Engineer: The target is an HTH iclR-type domain-containing protein from Pasteurellaceae, possibly just one domain of it.

Its sequence: MSREKLNTTQRALRILKALKGRSLTGLTNKELCEAIGETPVNVTRAIAFLEAEGFVQRLNTGAYGLSYQILQIAVSHETEMQKASERLAQVRARVQAGAF

The starting minibinder: SAELRAFIEALERARRLLRREIEMYERMLEESGGGEEGDRIEWLRFLNAAMYIIVDDYLDILYPMQ

Backbone model:
Amino acid sequence: MSREKLNTTQRALRILKALKGRSLTGLTNKELCEAIGETPVNVTRAIAFLEAEGFVQRLNTGAYGLSYQILQIAVSHETEMQKASERLAQVRARVQAGAF
Amino acid sequence: SAELRAFIEALERARRLLRREIEMYERMLEESGGGEEGDRIEWLRFLNAAMYIIVDDYLDILYPMQ
């Protein structure tokens, strides 16, 4: 992975962690710079990356908060994994019953 | 409410799955020689980590509402 891509993803995760406890009200670019020790340019770039991927959203106040959309994706992922696990268990039960 | 409790439980299940997947990707990275395969695993780890952080934060918001 390139150094530029690695640096951007690392900053993105630091931004997400910095939003803990403030995800609904958000943090401004300035507040994020202070929280993760980065320049405004680097924070702006990481926010743009996060916003494009749907992890954060710009609030009416101009601050950036966590996106509700990602919760839906995470729950759907778990639901599909649970359905797959149940299907596998059903197949195993039918095979075992047929063997006797 | 029952709806809020059900939503919290769904998020808790998602958080557990995301944590398990992060641990899996970390093990895969230790075994990987890097390159394109390593980059893909790092990307998947990043996605899981980002979702974990968001879900965990929302759970902290929701727990006091129970």

What is the site like?

Analyst: It is a mostly helical, hydrophobic surface with charged residues along it, and both binder helices lie against it. Every structure and binding outcome here is computed, not measured.

Engineer: Each mutant is made from the best design so far, the incumbent, and compared with it. What do I53Q, I54Y and D60E do?

Analyst: They are predicted to weaken binding greatly. I54 nestles among target L16, F55, L66, I70 and L71, I53 meets target L16 and K17, and D60 pairs with target K20. Tyrosine may crowd the pocket, but the mutant has no reliable placement, so its contacts are unknown.

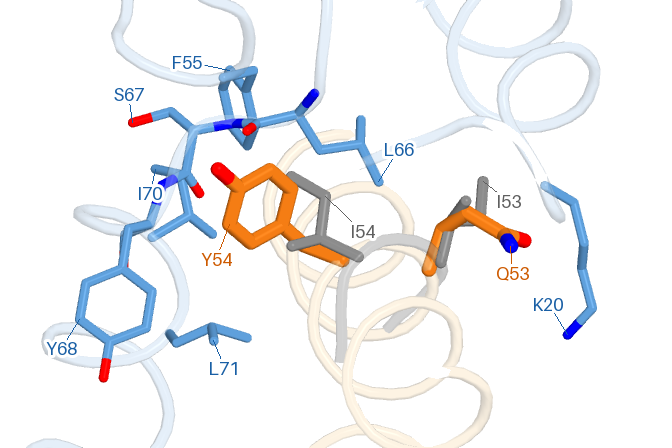
I54Y and I53Q overlaid on the earlier pose, with old side chains gray, new ones orange, and target residues including K20, F55 and L66 blue. Dashes in these pictures mark polar contacts in a single prediction; the text counts only contacts that most of the models share.

Engineer: And D39A, E42Y and M51L?

Analyst: This mutant is predicted to bind more weakly. Alanine cannot keep D39's hydrogen bond to the backbone of target M1, and leucine may fit target I70 and A74 less well than flexible methionine. E42 has no steady partner. The new pose is uncertain, as is which swap matters.

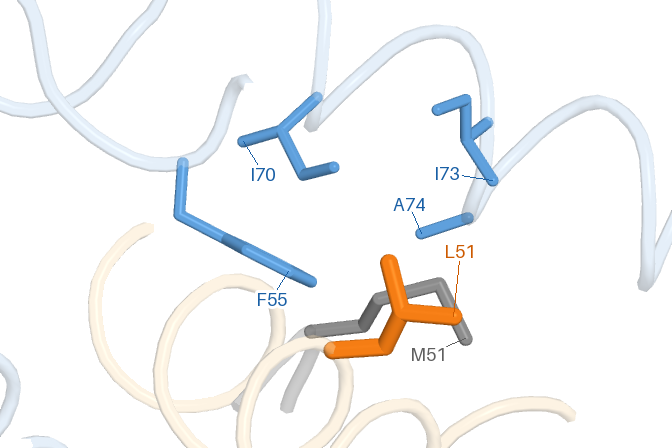
M51L beside target F55, I70, I73 and A74.

Engineer: What about E21R alone?

Analyst: It is predicted to weaken binding sharply. E21 rests against target H77 and hydrogen-bonds to it. Arginine's placement is unclear, but a longer, positive side chain that cannot accept that bond probably suits the histidine poorly.

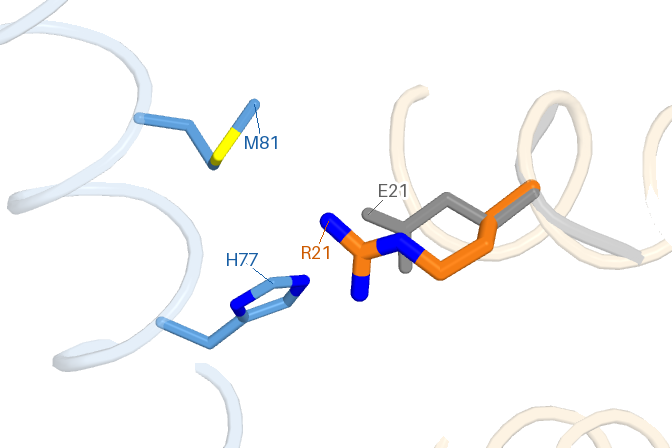
E21R overlaid on the earlier pose, near target H77 and M81.

Engineer: How do M51I, D57F and Y58F fare?

Analyst: Together they are predicted to weaken binding. D57 hydrogen-bonds to a target loop, at S23 and the G21 backbone, which phenylalanine's side chain cannot do. The other swaps alter groups touching target I70, A74, Y68 and L71, and no dependable pose shows the consequences.

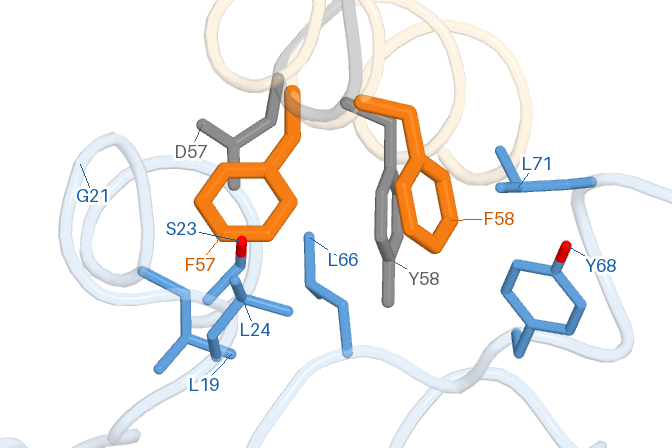
D57F and Y58F on the earlier pose, with target G21, S23, Y68 and L71.

Engineer: Take A10S, L17S and W43F.

Analyst: The mutant is predicted to bind more weakly. A10 touches target V75, L17 lies along target H77, E78 and M81, and W43 meets target F49. Polar serines and a smaller ring plausibly bury less hydrophobic surface, though the new contacts are unresolved.

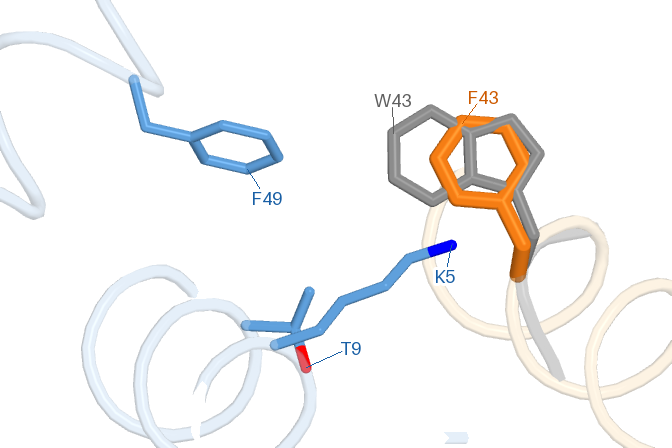
W43F on the earlier pose, near target K5, T9 and F49.

Engineer: What happens with A50I and M51V?

Analyst: The pair is predicted to weaken binding. A50 sits against target F55, and M51 reaches target I70 and A74. Without a trustworthy pose, I can only infer crowding at 50, lost reach at 51, or a helix destabilized by adjacent beta-branched residues.

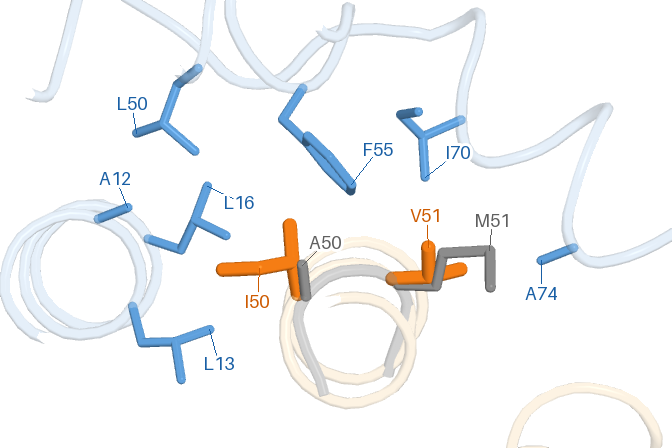
A50I and M51V on the earlier pose, with target F55, I70 and A74.

Engineer: And R13K, W43E and I61L?

Analyst: This one is predicted to bind far more weakly. R13 forms a salt bridge with target E78, while W43 and I61 cover target F49 and L24. Putting a carboxylate in place of an aromatic ring looks the harshest change, but it isn't isolated and the pose is unsettled.

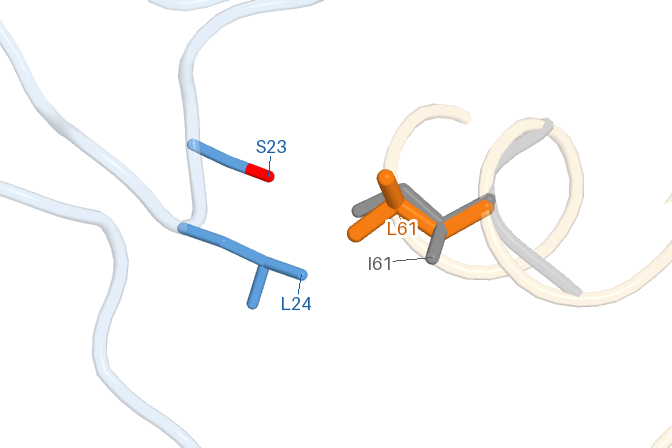
I61L on the earlier pose, beside target S23 and L24.

Engineer: What of F46L, D57E and I61E?

Analyst: They are predicted to weaken binding greatly. F46 spans target T9, A12, L13 and F49, which leucine may underfill. Glutamate could overshoot the loop hydrogen bonds at 57, and at 61 it brings charge toward target L24. No firm pose confirms these inferences.

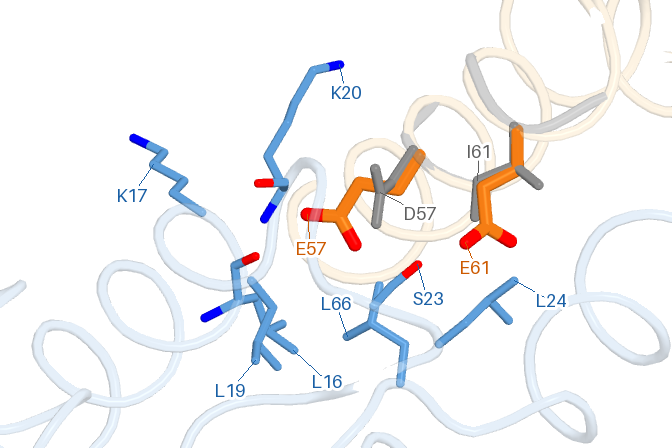
D57E and I61E on the earlier pose, with target K20, S23 and L24.

Engineer: How about R13Y by itself?

Analyst: That swap is predicted to weaken binding, so the starting design remains the incumbent. Tyrosine's position is uncertain, but it lacks the positive charge for R13's salt bridge to target E78, the likely cost.

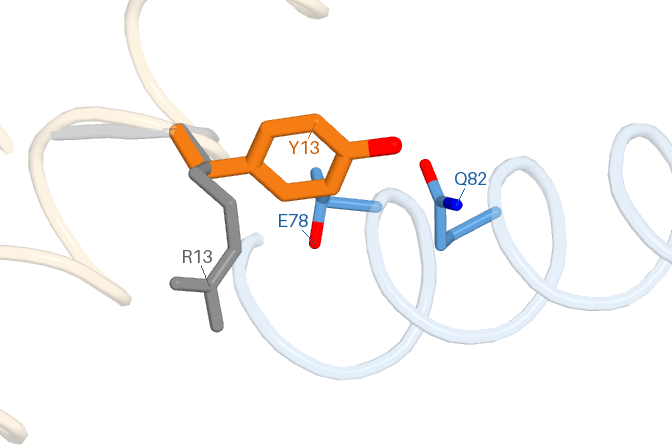
R13Y on the earlier pose, near target E78 and Q82.

Engineer: What do E42M and Y58W do?

Analyst: The mutant is predicted to bind far more tightly and becomes the incumbent. W58 keeps tyrosine's contacts with target Y68 and L71 and adds hydrogen bonding to the target backbone at L66 and S67. M42 reaches target M1, where glutamate had no steady contact. Elsewhere, binder F7, F46 and I53 gain target L71, F55 and K20 respectively, while binder I54 loses L71 and binder D60 loses its salt bridge. Tryptophan's broad ring and NH donor plausibly suit this spot, though either swap may contribute.

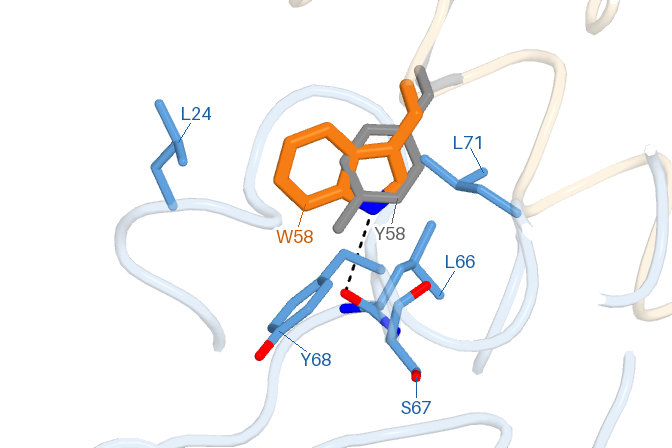
Y58W among target L24, L66, S67, Y68 and L71.

Engineer: And F46D with V55G?

Analyst: They are predicted to weaken binding severely. F46 fills a largely hydrophobic patch around target L13, F49 and F55, where burying a charge should be costly. V55 only grazes target L71 and A74, but glycine may loosen the helix. The mutant cannot be placed reliably.

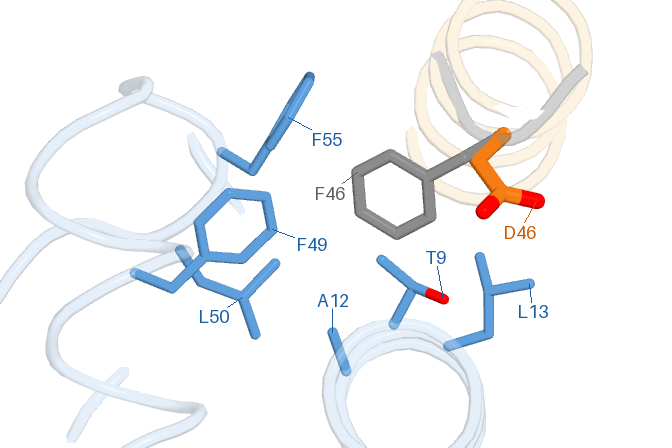
F46D on the earlier pose, with target L13, F49 and F55.

Engineer: What about F7S and D57L?

Analyst: That mutant is predicted to bind much more weakly. Serine removes the ring touching target L71, and leucine, though close to aspartate in size, cannot hydrogen-bond to target G21 and S23. Either loss could matter, and the resulting pose is doubtful.

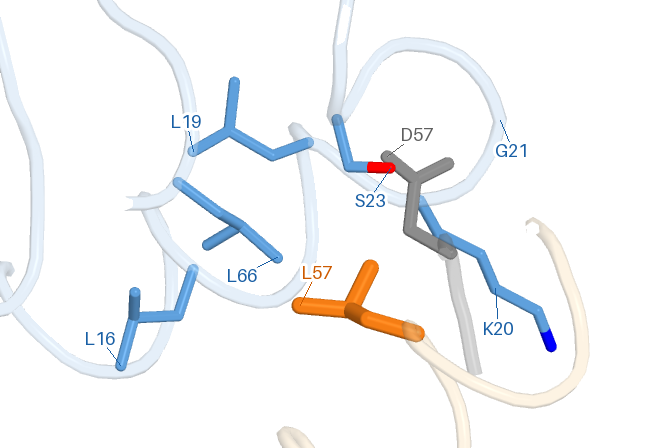
D57L near target K20, G21, S23 and L66.

Engineer: How does L47R fare?

Analyst: It is predicted to strengthen binding and is carried forward. Leucine lies against target F55, whereas arginine only brushes it, and binder W43 gains contact with target E53. A positive charge near that glutamate may help, but these contacts don't fully explain the gain.

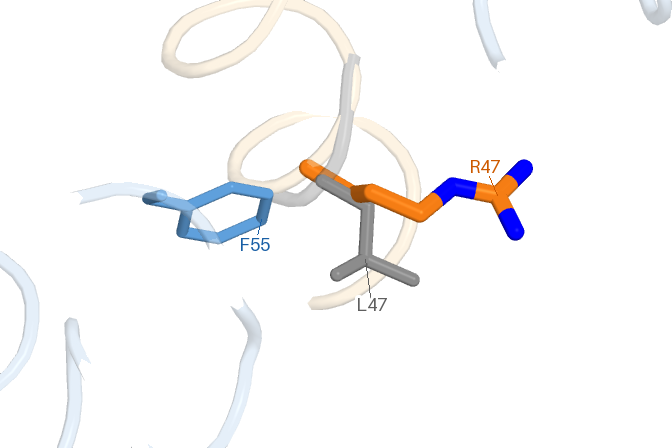
L47R beside target F55.

Engineer: Take A10V, L18V and F46M.

Analyst: Predicted binding is about the same, so the incumbent stays. M46 keeps the ring's partners except target A12, suggesting a flexible hydrophobe can serve. V10 only skims target V75 and E78, and V18 loses leucine's faint touch on target A74 and H77. Binder F7 and L11 lose their contacts, perhaps offset by binder W43 and R47 settling against target F55. Binder R45 also nears the like-charged target K17.

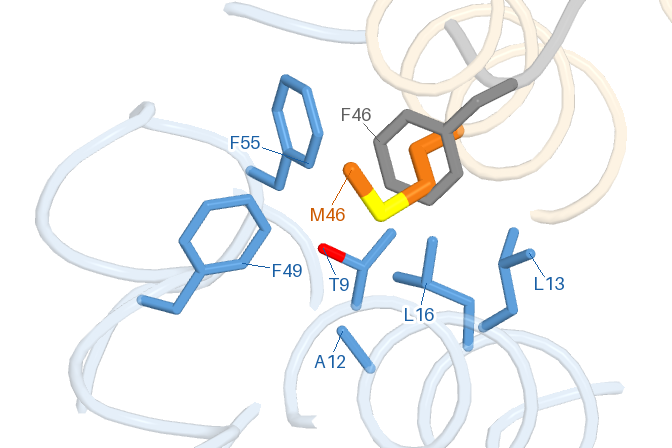
F46M among target T9, A12, L13, F49 and F55.

Engineer: What happens with I54W and I61T?

Analyst: The pair is predicted to weaken binding greatly. I54 fits against target F55, L66 and I70, and threonine offers target L24 less hydrophobic surface than I61. The pose is unresolved, but as with tyrosine earlier, a large ring at 54 may not fit.

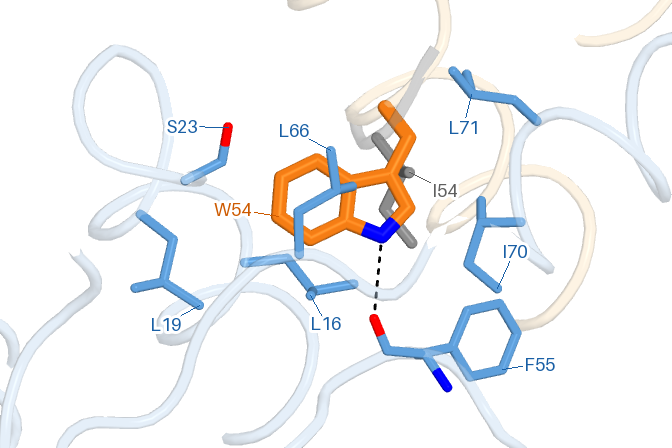
I54W with target L16, F55, L66 and I70.

Engineer: And L17M, R47S and W58V?

Analyst: This mutant is predicted to bind far more weakly. Valine cannot supply W58's hydrogen bond to the target L66 backbone and probably cannot span target L24, Y68 and L71. With no secure pose, altered packing near target H77 at 17 and lost charge at 47 are also candidates.

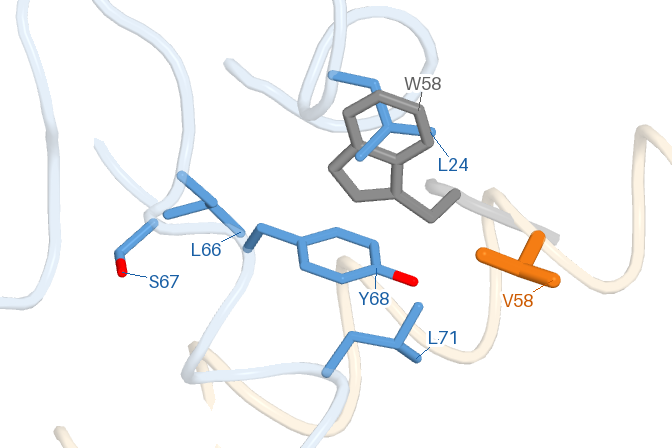
W58V near target L24, L66, Y68 and L71.

Engineer: What do N48P, L62F and P64A do?

Analyst: They are predicted to strengthen binding, and all three join the incumbent. F62 reaches target Y68 and L71, where leucine had no steady contact, plausibly extending the aromatic cluster around binder W58. Positions 48 and 64 lack steady partners before and after, though moving prolines could reshape the helix. Binder D39 and M42 leave target M1, D39 now forms a salt bridge with target R3 and touches target L6, and binder W43 gains target K5. No single swap can take the credit.

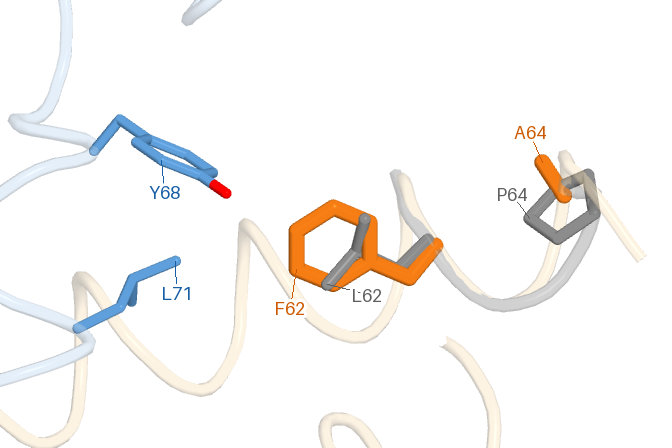
L62F and P64A with target Y68 and L71.

Engineer: How about E21Q?

Analyst: It is predicted to weaken binding. Glutamine keeps the hydrogen bond to target H77 but loses glutamate's close packing there. Taken with E21R, this suggests that negative charge matters beyond the hydrogen bond alone.

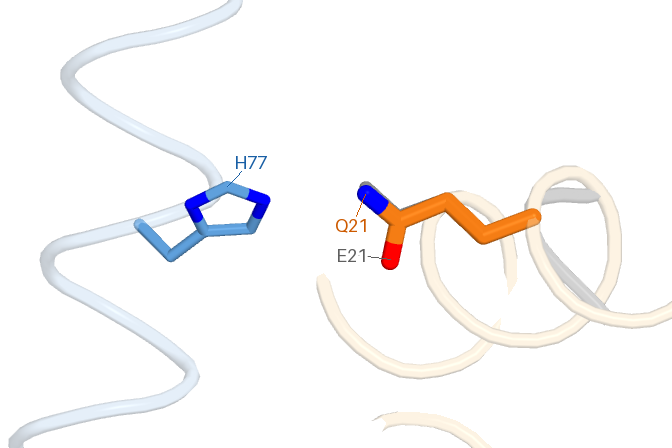
E21Q beside target H77.

Engineer: And A14T?

Analyst: Predicted binding is essentially unchanged, and the swap isn't kept. Threonine retains alanine's contact with target A74 and adds E78, while binder M51 gains target I70. Binder L17 loses target H77 and M81, and binder E21 lies less closely against H77, so the changes may cancel.

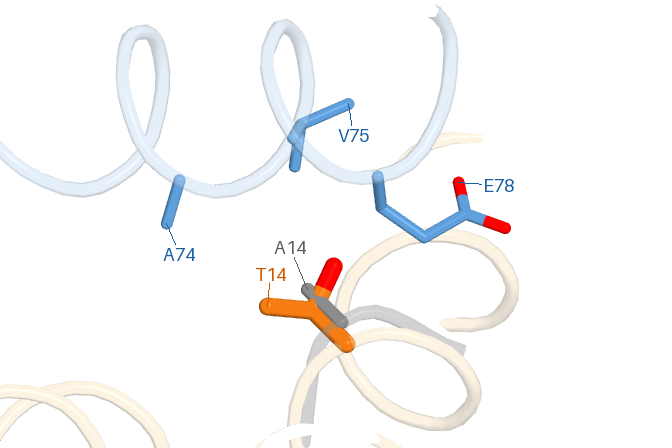
A14T near target A74, V75 and E78.

Engineer: Which design comes out best overall?

Analyst: The one carrying E42M, L47R, N48P, Y58W, L62F and P64A, which is predicted to bind far more tightly than the start, with a confidently modelled interface.

Its sequence: SAELRAFIEALERARRLLRREIEMYERMLEESGGGEEGDRIMWLRFRPAAMYIIVDDWLDIFYAMQ

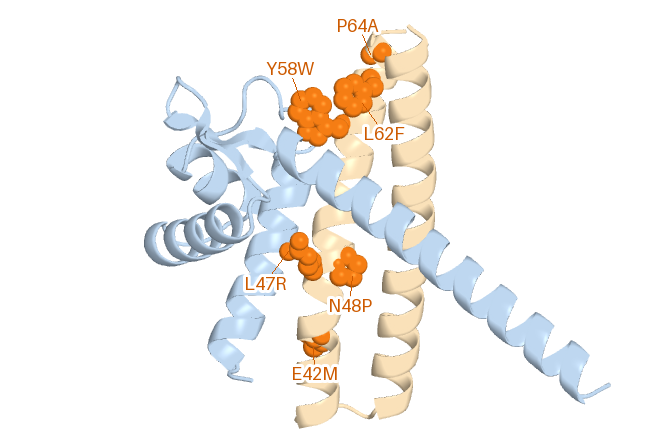
The final complex, with the target pale blue, the binder pale orange and side chains that differ from the start as orange spheres.

Engineer: So what does this target want from a binder?

Analyst: The predictions favor a hydrophobic face on the binder's second helix: a large nonpolar residue at 46 against target L13 and F49, tryptophan at 43, and A50, M51 and I54 around target F55. They also favor aromatics at 58 and 62 over target Y68 and L71, with W58 hydrogen-bonding to the backbone.

Around that face, they favor matched polar partners: binder R13 with target E78, E21 with target H77, and D57 with the target's G21 and S23. In the final model, binder R47 also forms a salt bridge with target E53, as D39 does with target R3.

The clearest things to avoid are losing the charges at 13 and 21, since single swaps there are predicted to weaken binding. Combined swaps argue more tentatively against bulky rings at 54, acids at 43 or 46, a small residue at 58, and replacing the aspartate at 57.